# Side-chain substitutions in a nanobody against a bAvd-like protein

The target is a bAvd-like domain-containing protein from the Patescibacteria group, and the starting design is a nanobody that rests all three of its CDR loops against the target's helices. All structures and binding effects described here are computed, and however reasonable they seem, none has been measured.

Target sequence: MSITRKLVQTYKLWHEFLAKFPKHSKHTLGTKIDLLFLETIEFIVGANYTDKIEKIISLKRASVKLDLLKFFLQISWEVKSLDNKKYISLSEKLNEIGRMLGGWIKSIK

Starting nanobody: QVQLQESGGGLVQPGGSLRLSCAASGFTFGNYFMNWVRQAPGEGREWVSSIPPRTGSTYYADSVKGRFTIARDNVKNTLYLLMDSLKSDDTAVYYCARSAGPPRDDLSAVDSWGQGTQVTVSS

Folding the sequences together gives this model.
């Protein structure tokens, strides 16, 4: 399964969780996480339409956004905006996506 | 290949202290929850402590709160458990465990286990 398909599947799962996000965090943490997901997708999809140098830059930007995404998801769990099962399901998928992204970047060298 | 290797176990008197270490390799250490899980003779595995990858927060089972301290060194890729005020009930094999999230309520979240190190608290 491609990295794009896995990331879209993960976003769809997150989108379900966002619908039930606590009101006090939905328009702050929830919005930030949603934006980071979309930016990660944007840089990964965009990498398919660029030359070698621009592809590496786009993939490294995706990597930064992915790391921030993981960070804010952990914060959401710590402040109890995501329960354990929801956090674990997203974290497992995003760690796999991170391994795939790292492999893709390495393969371009 | 993920490798977790515990050390620092041993025989200690009640009230004593031990420091456990877990050397990690084969993965990006800073991306994972690192956990201590113990198994007493004849019992199932019991979650002891967790340290998430990013915020410095730490979490403990009620049975060890105030006595045990978990720490991680992301430069040396090493997990620690400082055990103070040890009791006979702390006698167990202690496992280092990697997970994508907290395994407190469900050890199936653990995706890699060390071989364990024996801690024996006996007068």
């Amino acid at each position: 399964m491609s990295i794009t398909r896995k990331l879209v599947q993960t976003y769809k799962l997150w989108h379900e969780f966002l619908a039930k996000f606590p009101k006090h965090s939905k328009h702050t943490l929830g919005t930030k996480i949603d934006l980071l997901f979309l930016e990660t997708i944007e840089f990964i999809v965009g990498a398919n339409y660029t030359d070698k140098i621009e592809k590496i830059i786009s993939l490294k930007r995706a990597s930064v956004k992915l790391d921030l995404l993981k960070f804010f998801l952990q914060i959401s769990w710590e402040v109890k905006s995501l329960d354990n099962k929801k956090y674990i399901s997203l974290s497992e998928k995003l760690n796999e996506i991170g391994r795939m992204l790292g492999g893709w970047i390495k393969s371009i060298k | 290949q993920v490798q977790l290797q515990e050390s620092g176990g041993g025989l200690v008197q009640p009230g004593g202290s031990l420091r456990l270490s877990c050397a990690a390799s084969g993965f990006t250490f800073g991306n994972y929850f690192m956990n201590w899980v113990r198994q007493a003779p004849g019992e199932g595995r019991e979650w002891v402590s967790s340290i998430p990858p990013r915020t410095g927060s730490t979490y403990y089972a009620d049975s060890v709160k105030g006595r045990f301290t978990i720490a991680r060194d992301n430069v040396k890729n090493t997990l620690y458990l400082l055990m103070d005020s040890l009791k006979s009930d702390d006698t167990a094999v202690y496992y280092c465990a990697r997970s994508a999230g907290p395994p407190r309520d469900d050890l199936s979240a653990v995706d890699s286990w060390g071989q364990g190190t024996q801690v024996t608290v006996s007068s």

Residues are numbered sequentially along each chain, without an antibody numbering scheme. In the nanobody's CDR1, Tyr32 lies against target Asn95 and hydrogen-bonds to Arg99, while Phe33 meets target Trp77 and Tyr87. In CDR2, Pro53, Arg54 and Tyr59 rest on target Gln74, Phe71 and Trp77, respectively, and Thr55 hydrogen-bonds to Gln74 and Glu78. In CDR3, Ala100 contacts target Ser91 and Glu92, Pro102 sits among Trp77, Asn84, Tyr87 and Ile88, and Ala109 touches Ile88. Each mutant is made from, and compared with, the best design so far, called the template.

1. P52A, in CDR2, is predicted to be advantageous. Pro52 only grazes target Gln74, Trp77 and Glu78, and alanine is similarly peripheral. The gains appear elsewhere, as hydrogen bonds from binder Arg54 to target Gln74 and from the Pro102 backbone to target Asn84. Removing a rigid ring may let the loops settle more comfortably. This mutant becomes the template.

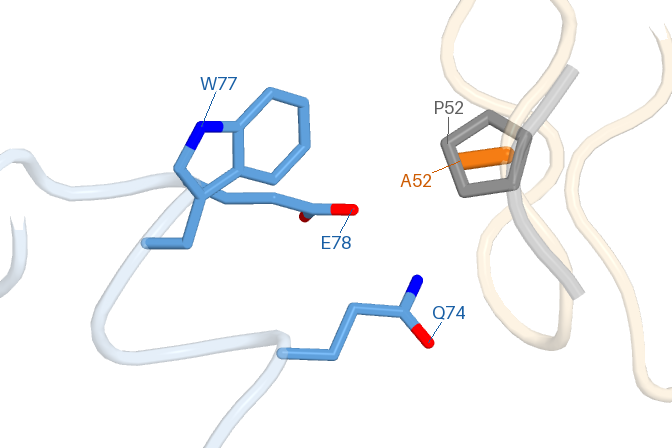
P52A is shown near target Gln74, Trp77 and Glu78, with the old side chain gray, the new one orange and the target's residues blue. Throughout, dashed lines are the polar contacts of just the one model drawn; the text goes by what most predictions agree on, which may be fewer bonds.

2. A109Y, in CDR3, is predicted to be damaging. Tyrosine lies against target Ile88 as alanine does, but binder Pro102 loses both its packing and its backbone hydrogen bond with target Asn84. In this template, the large ring apparently disturbs another part of the loop. Ala109 stays.

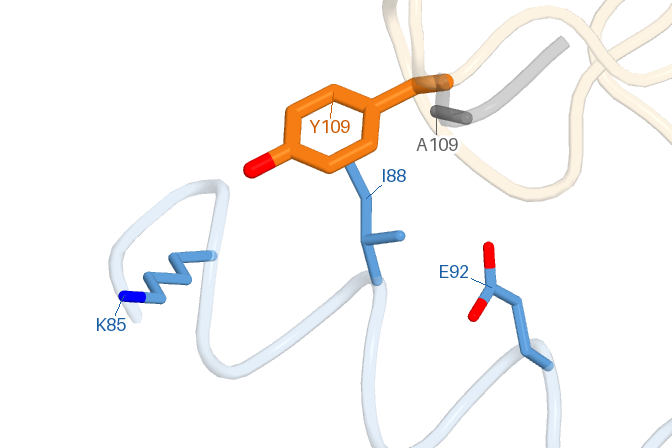
A109Y is shown with target Lys85, Ile88 and Glu92.

3. The double substitution P53S and P102F is predicted to be severely damaging. In the template, Pro53 fits against target Gln74 and Pro102 against Trp77, Asn84 and Tyr87, each adding a backbone hydrogen bond. The mutant cannot be placed reliably on the target. Loosening two loops or crowding in a phenyl ring could be responsible, but the effects cannot be separated. Both prolines are retained.

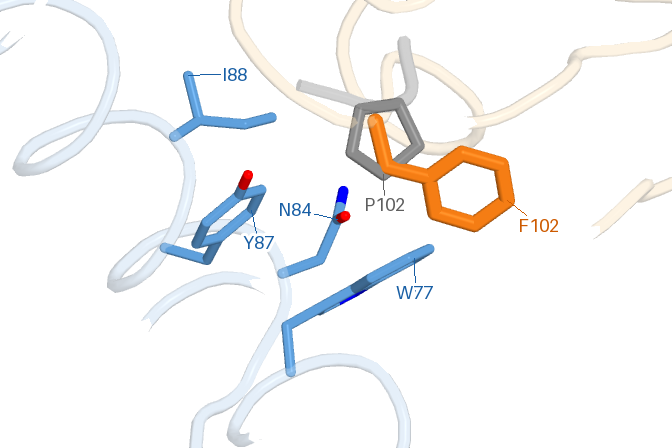
P102F is shown with target Trp77, Asn84, Tyr87 and Ile88, the mutant overlaid on the template's pose.

4. For A100L, in CDR3, the predicted effect is damaging. Ala100 lies against target Ser91 and Glu92, with its backbone hydrogen-bonded to Ser91. Leucine may be hard to accommodate in this arrangement, although the mutant yields no dependable model in which to check. The template is unchanged.

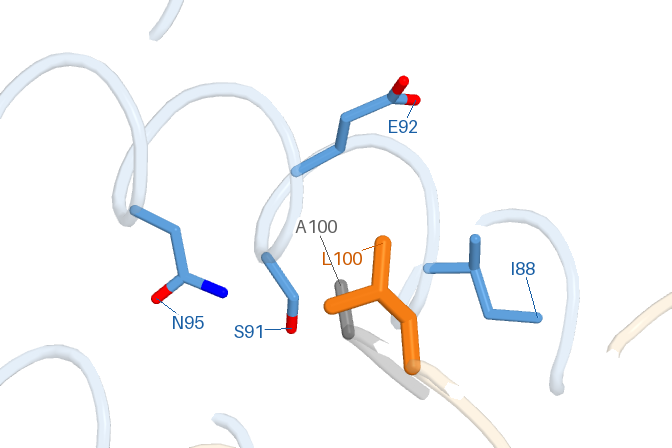
A100L appears beside target Ile88, Ser91, Glu92 and Asn95.

5. A100Q, at the same position, is also predicted to be damaging. Glutamine preserves the backbone hydrogen bond to target Ser91, but its packing moves from Ser91 and Glu92 to Glu92 and Asn95, and binder Ala109 parts from target Ile88. The loop, as presently seated, seems to have little room for a longer side chain, and alanine remains.

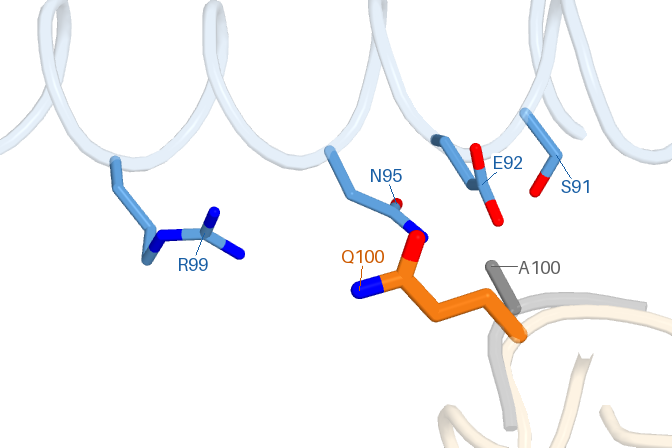
A100Q appears beside target Ser91, Glu92, Asn95 and Arg99.

6. Together, F33D and Y59D are predicted to be highly damaging. Both original rings lie against target Trp77, and Phe33 also reaches Tyr87. With two aspartates, no convincing binding mode emerges. Short, charged side chains are costly to withdraw from water and probably make poor partners for this aromatic patch, though neither substitution is tested alone. The pair is discarded.

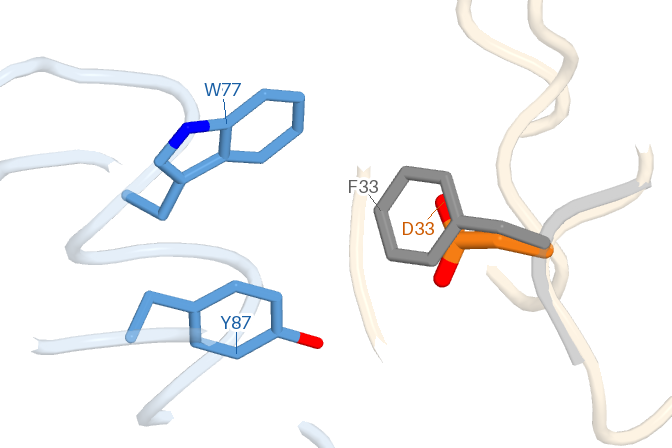
F33D is shown with target Trp77 and Tyr87, the mutant superimposed on the template's pose.

7. Y32K, in CDR1, is predicted to be severely damaging. In the current template Tyr32 only brushes target Asn95 and Arg99, so its contacts do not explain why the mutant's placement becomes uncertain. Lysine might be repelled by Arg99, or the ring might support the shape of its own loop. Tyrosine is kept.

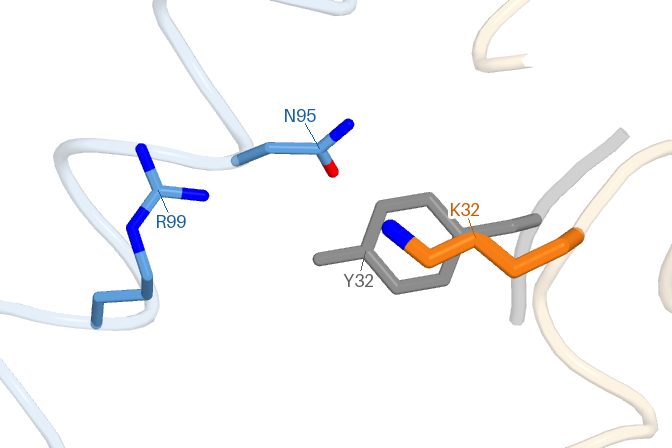
Y32K is drawn with target Asn95 and Arg99.

8. The CDR2 substitution T55N is predicted to be very damaging. Thr55 hydrogen-bonds to target Gln74 and Glu78 and also packs against the latter. Asparagine can form hydrogen bonds too, yet this mutant has no well-defined position on the target. The site probably depends on the reach and branched shape of threonine as well as its polarity, and Thr55 stays.

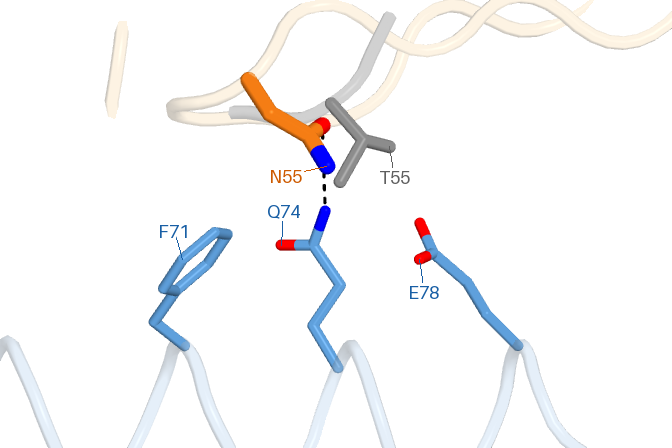
T55N is drawn with target Phe71, Gln74 and Glu78.

9. Combining R54E with G101V is predicted to be advantageous. Glu54 keeps arginine's contacts with target Phe71 and Gln74, hydrogen-bonding to the latter through its backbone, and adds a salt bridge to Lys70. Gly101 scarcely reaches target Tyr87 and Ile88, whereas valine packs against both, along with Trp77 and Asn84. Charge pairing, nonpolar burial or both could account for the gain. The nanobody also shifts: its Asn31 now engages target Lys70 and Asn95, and a backbone hydrogen bond to Gln74 passes from Pro53 to Thr55. Binder Phe33 leaves target Tyr87, and Tyr59 leaves Trp77. Both substitutions enter the template.

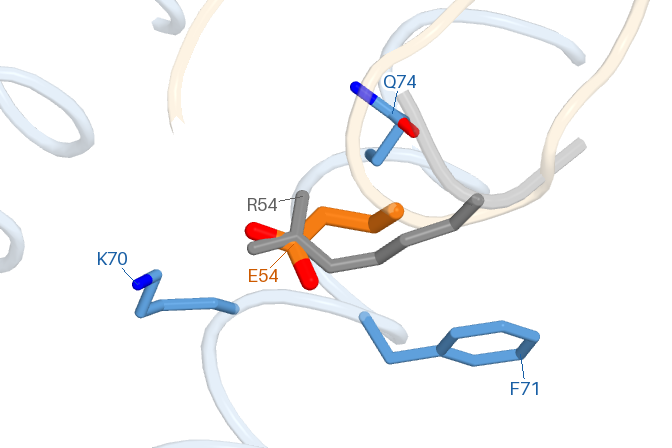
R54E is shown with target Lys70, Phe71 and Gln74.

10. N31S, in CDR1, is predicted to be damaging. Asn31 hydrogen-bonds to target Lys70 and rests on Asn95, while serine makes only marginal contact with either, presumably because it is shorter. Binder Val101 also loses touch with target Trp77. Asparagine is retained.

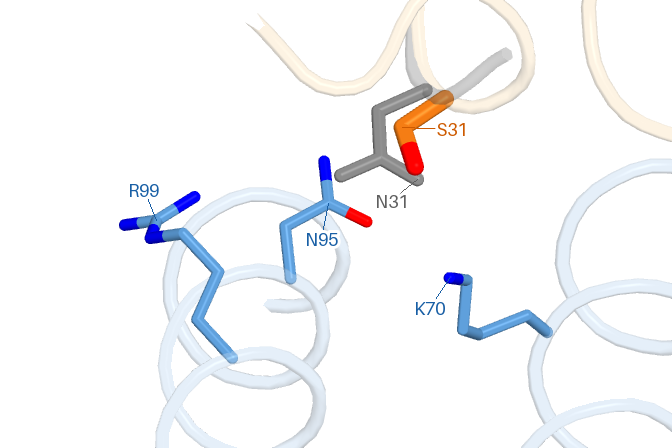
N31S is shown with target Lys70, Asn95 and Arg99.

11. A100L, made on the present template, is predicted to be advantageous. Ala100 now packs only against target Ile88, and leucine extends that contact to Glu92. At target Trp77, binder Tyr59 regains contact as Val101 loses it. The contrast with mutant 4 suggests that the shift in mutant 9 has made room for a larger nonpolar side chain. Leu100 is carried forward.

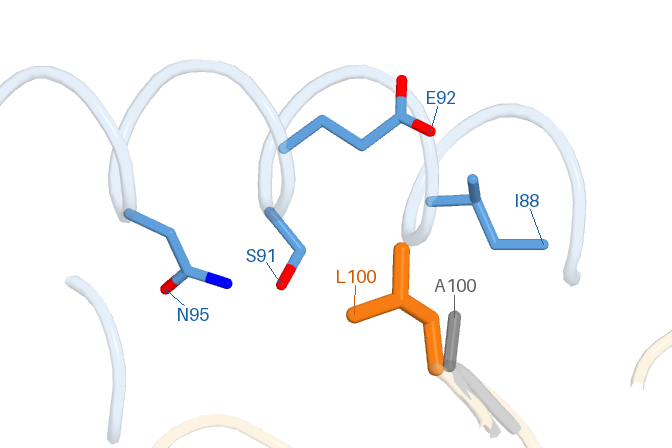
A100L is drawn among target Ile88, Ser91, Glu92 and Asn95.

12. With N31L, the predicted effect is severely damaging. Leucine resembles asparagine in size, but its side chain cannot hydrogen-bond to target Lys70 and would face the polar Asn95. No trustworthy model of the complex results. Taken with mutant 10, this suggests that the position needs both polarity and sufficient reach. The template keeps Asn31.

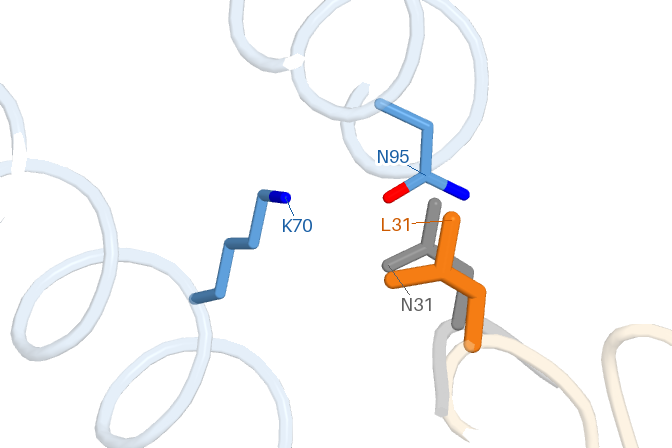
N31L is drawn with target Lys70 and Asn95.

13. The CDR2 pair E54R and Y59F is predicted to be advantageous. The restored arginine lies against target Lys70 and Phe71, replacing the salt bridge with two neighboring positive charges, while Phe59 meets Trp77 as tyrosine does. Binder Asn31 switches its hydrogen bond from target Lys70 to Asn95, Phe33 gains contact with Gln74, and Thr55 loses its hydrogen bonds to Gln74. These mixed changes do not readily explain the result or single out either substitution, but they suggest that the salt bridge is dispensable. Both substitutions are adopted.

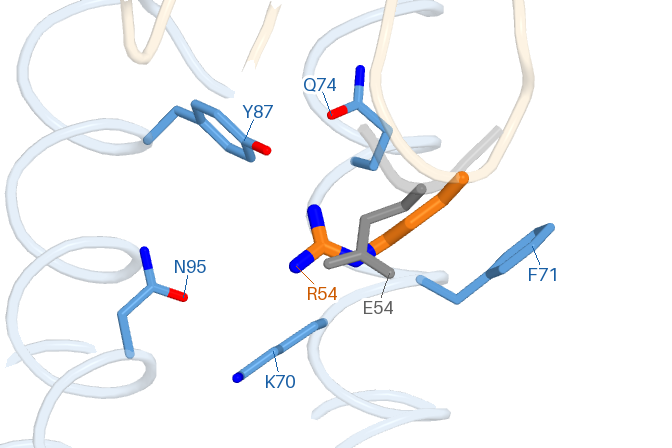
E54R appears with target Lys70, Phe71, Gln74, Tyr87 and Asn95.

14. In CDR3, L100D with P102S is predicted to be highly damaging. Leu100 covers target Ile88, Ser91 and Glu92, and Pro102 leans on Trp77, whereas the mutant finds no reliable binding position. Aspartate would bring a negative charge near Glu92, and serine would remove a rigid, nonpolar ring. Either could be at fault, and neither is kept.

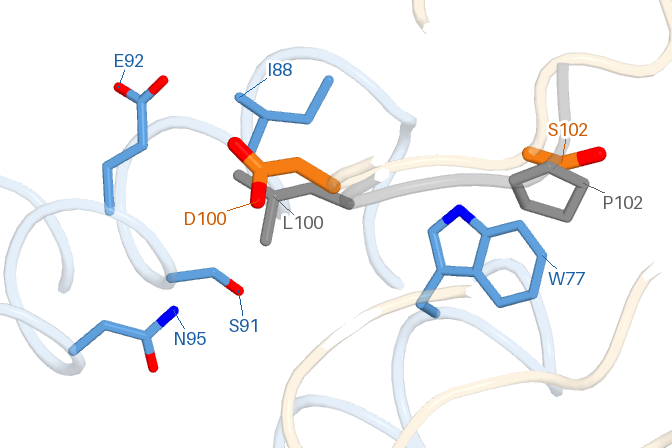
L100D and P102S are shown with target Trp77, Ile88, Ser91, Glu92 and Asn95, the mutant overlaid on the template's pose.

15. A mutant carrying R54F and V110L is predicted to be damaging. Phe54 maintains contact with target Lys70 and Phe71, adds Gln74 and removes the close approach of like charges. Neither valine nor leucine at binder position 110 touches the target consistently. The contacts therefore leave the loss unexplained, and it could stem from either site. The template stands.

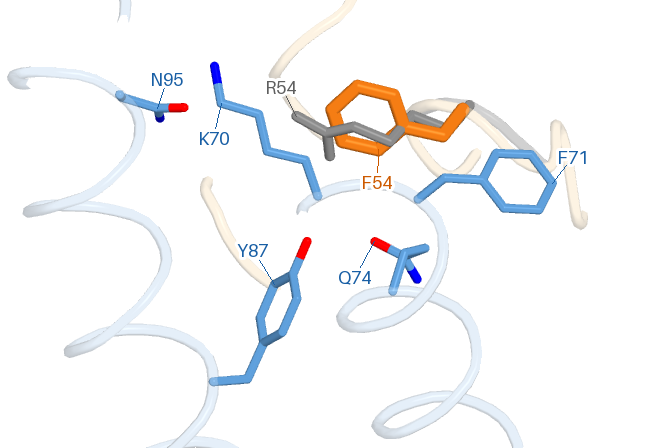
R54F appears with target Lys70, Phe71, Gln74, Tyr87 and Asn95.

16. A109Y, made on the present template, is predicted to be advantageous. Ala109 no longer has a persistent contact with the target, whereas tyrosine reaches Asn84 and Ile88. In mutant 2 the same substitution adds no new partner and costs Pro102 its hold on Asn84. Here, with CDR3 altered and reseated, the ring plausibly fills a gap. Tyr109 is kept.

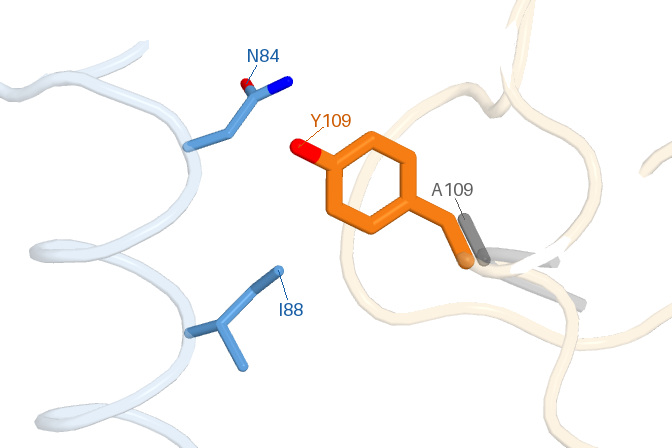
A109Y is shown with target Asn84 and Ile88.

Mutant 16 is the best design of the series. It is predicted to bind far better than the starting nanobody, and its interface is modelled with confidence. It carries P52A, Y59F, A100L, G101V and A109Y, with position 54 back at its original arginine.

Final nanobody: QVQLQESGGGLVQPGGSLRLSCAASGFTFGNYFMNWVRQAPGEGREWVSSIAPRTGSTFYADSVKGRFTIARDNVKNTLYLLMDSLKSDDTAVYYCARSLVPPRDDLSYVDSWGQGTQVTVSS

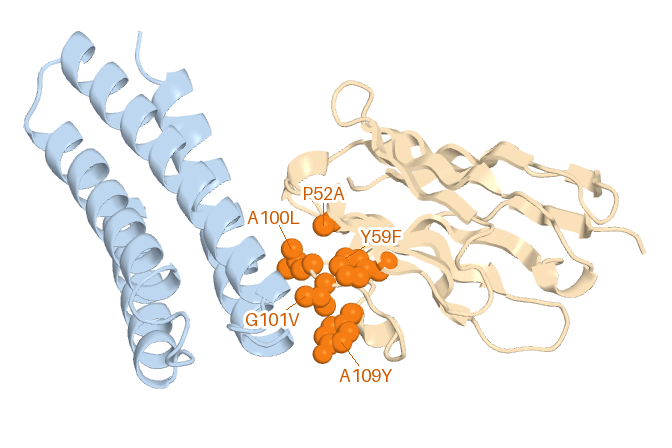
The whole final complex is shown with the target pale blue, the binder pale orange and the side chains that differ from the start as orange spheres.

Against this target, the predictions favor a binder that covers the patch around Trp77, Tyr87 and Ile88 with nonpolar side chains. Binder Phe33, Phe59 and Pro102 gather at Trp77, Val101 spans the patch, and Leu100 and Tyr109 meet Ile88. Polar groups are favored beside it: Thr55 hydrogen-bonds to target Gln74 and Glu78, Ser57 to Glu78, and Asn31 to Asn95. In CDR2, alanine is preferred to proline at 52, while Pro53 fits against target Gln74. Position 54 lies against target Lys70 and Phe71, and favorable designs carry either charge there.

The predictions disfavor serine or leucine at binder position 31, lysine in place of Tyr32, and asparagine in place of Thr55. They also disfavor the paired substitutions that put aspartate on the nonpolar patch or remove the interface prolines. Added bulk at 100 and 109 is favored only in the later, shifted templates containing Val101, so side-chain size at those positions is best judged against how CDR3 currently sits.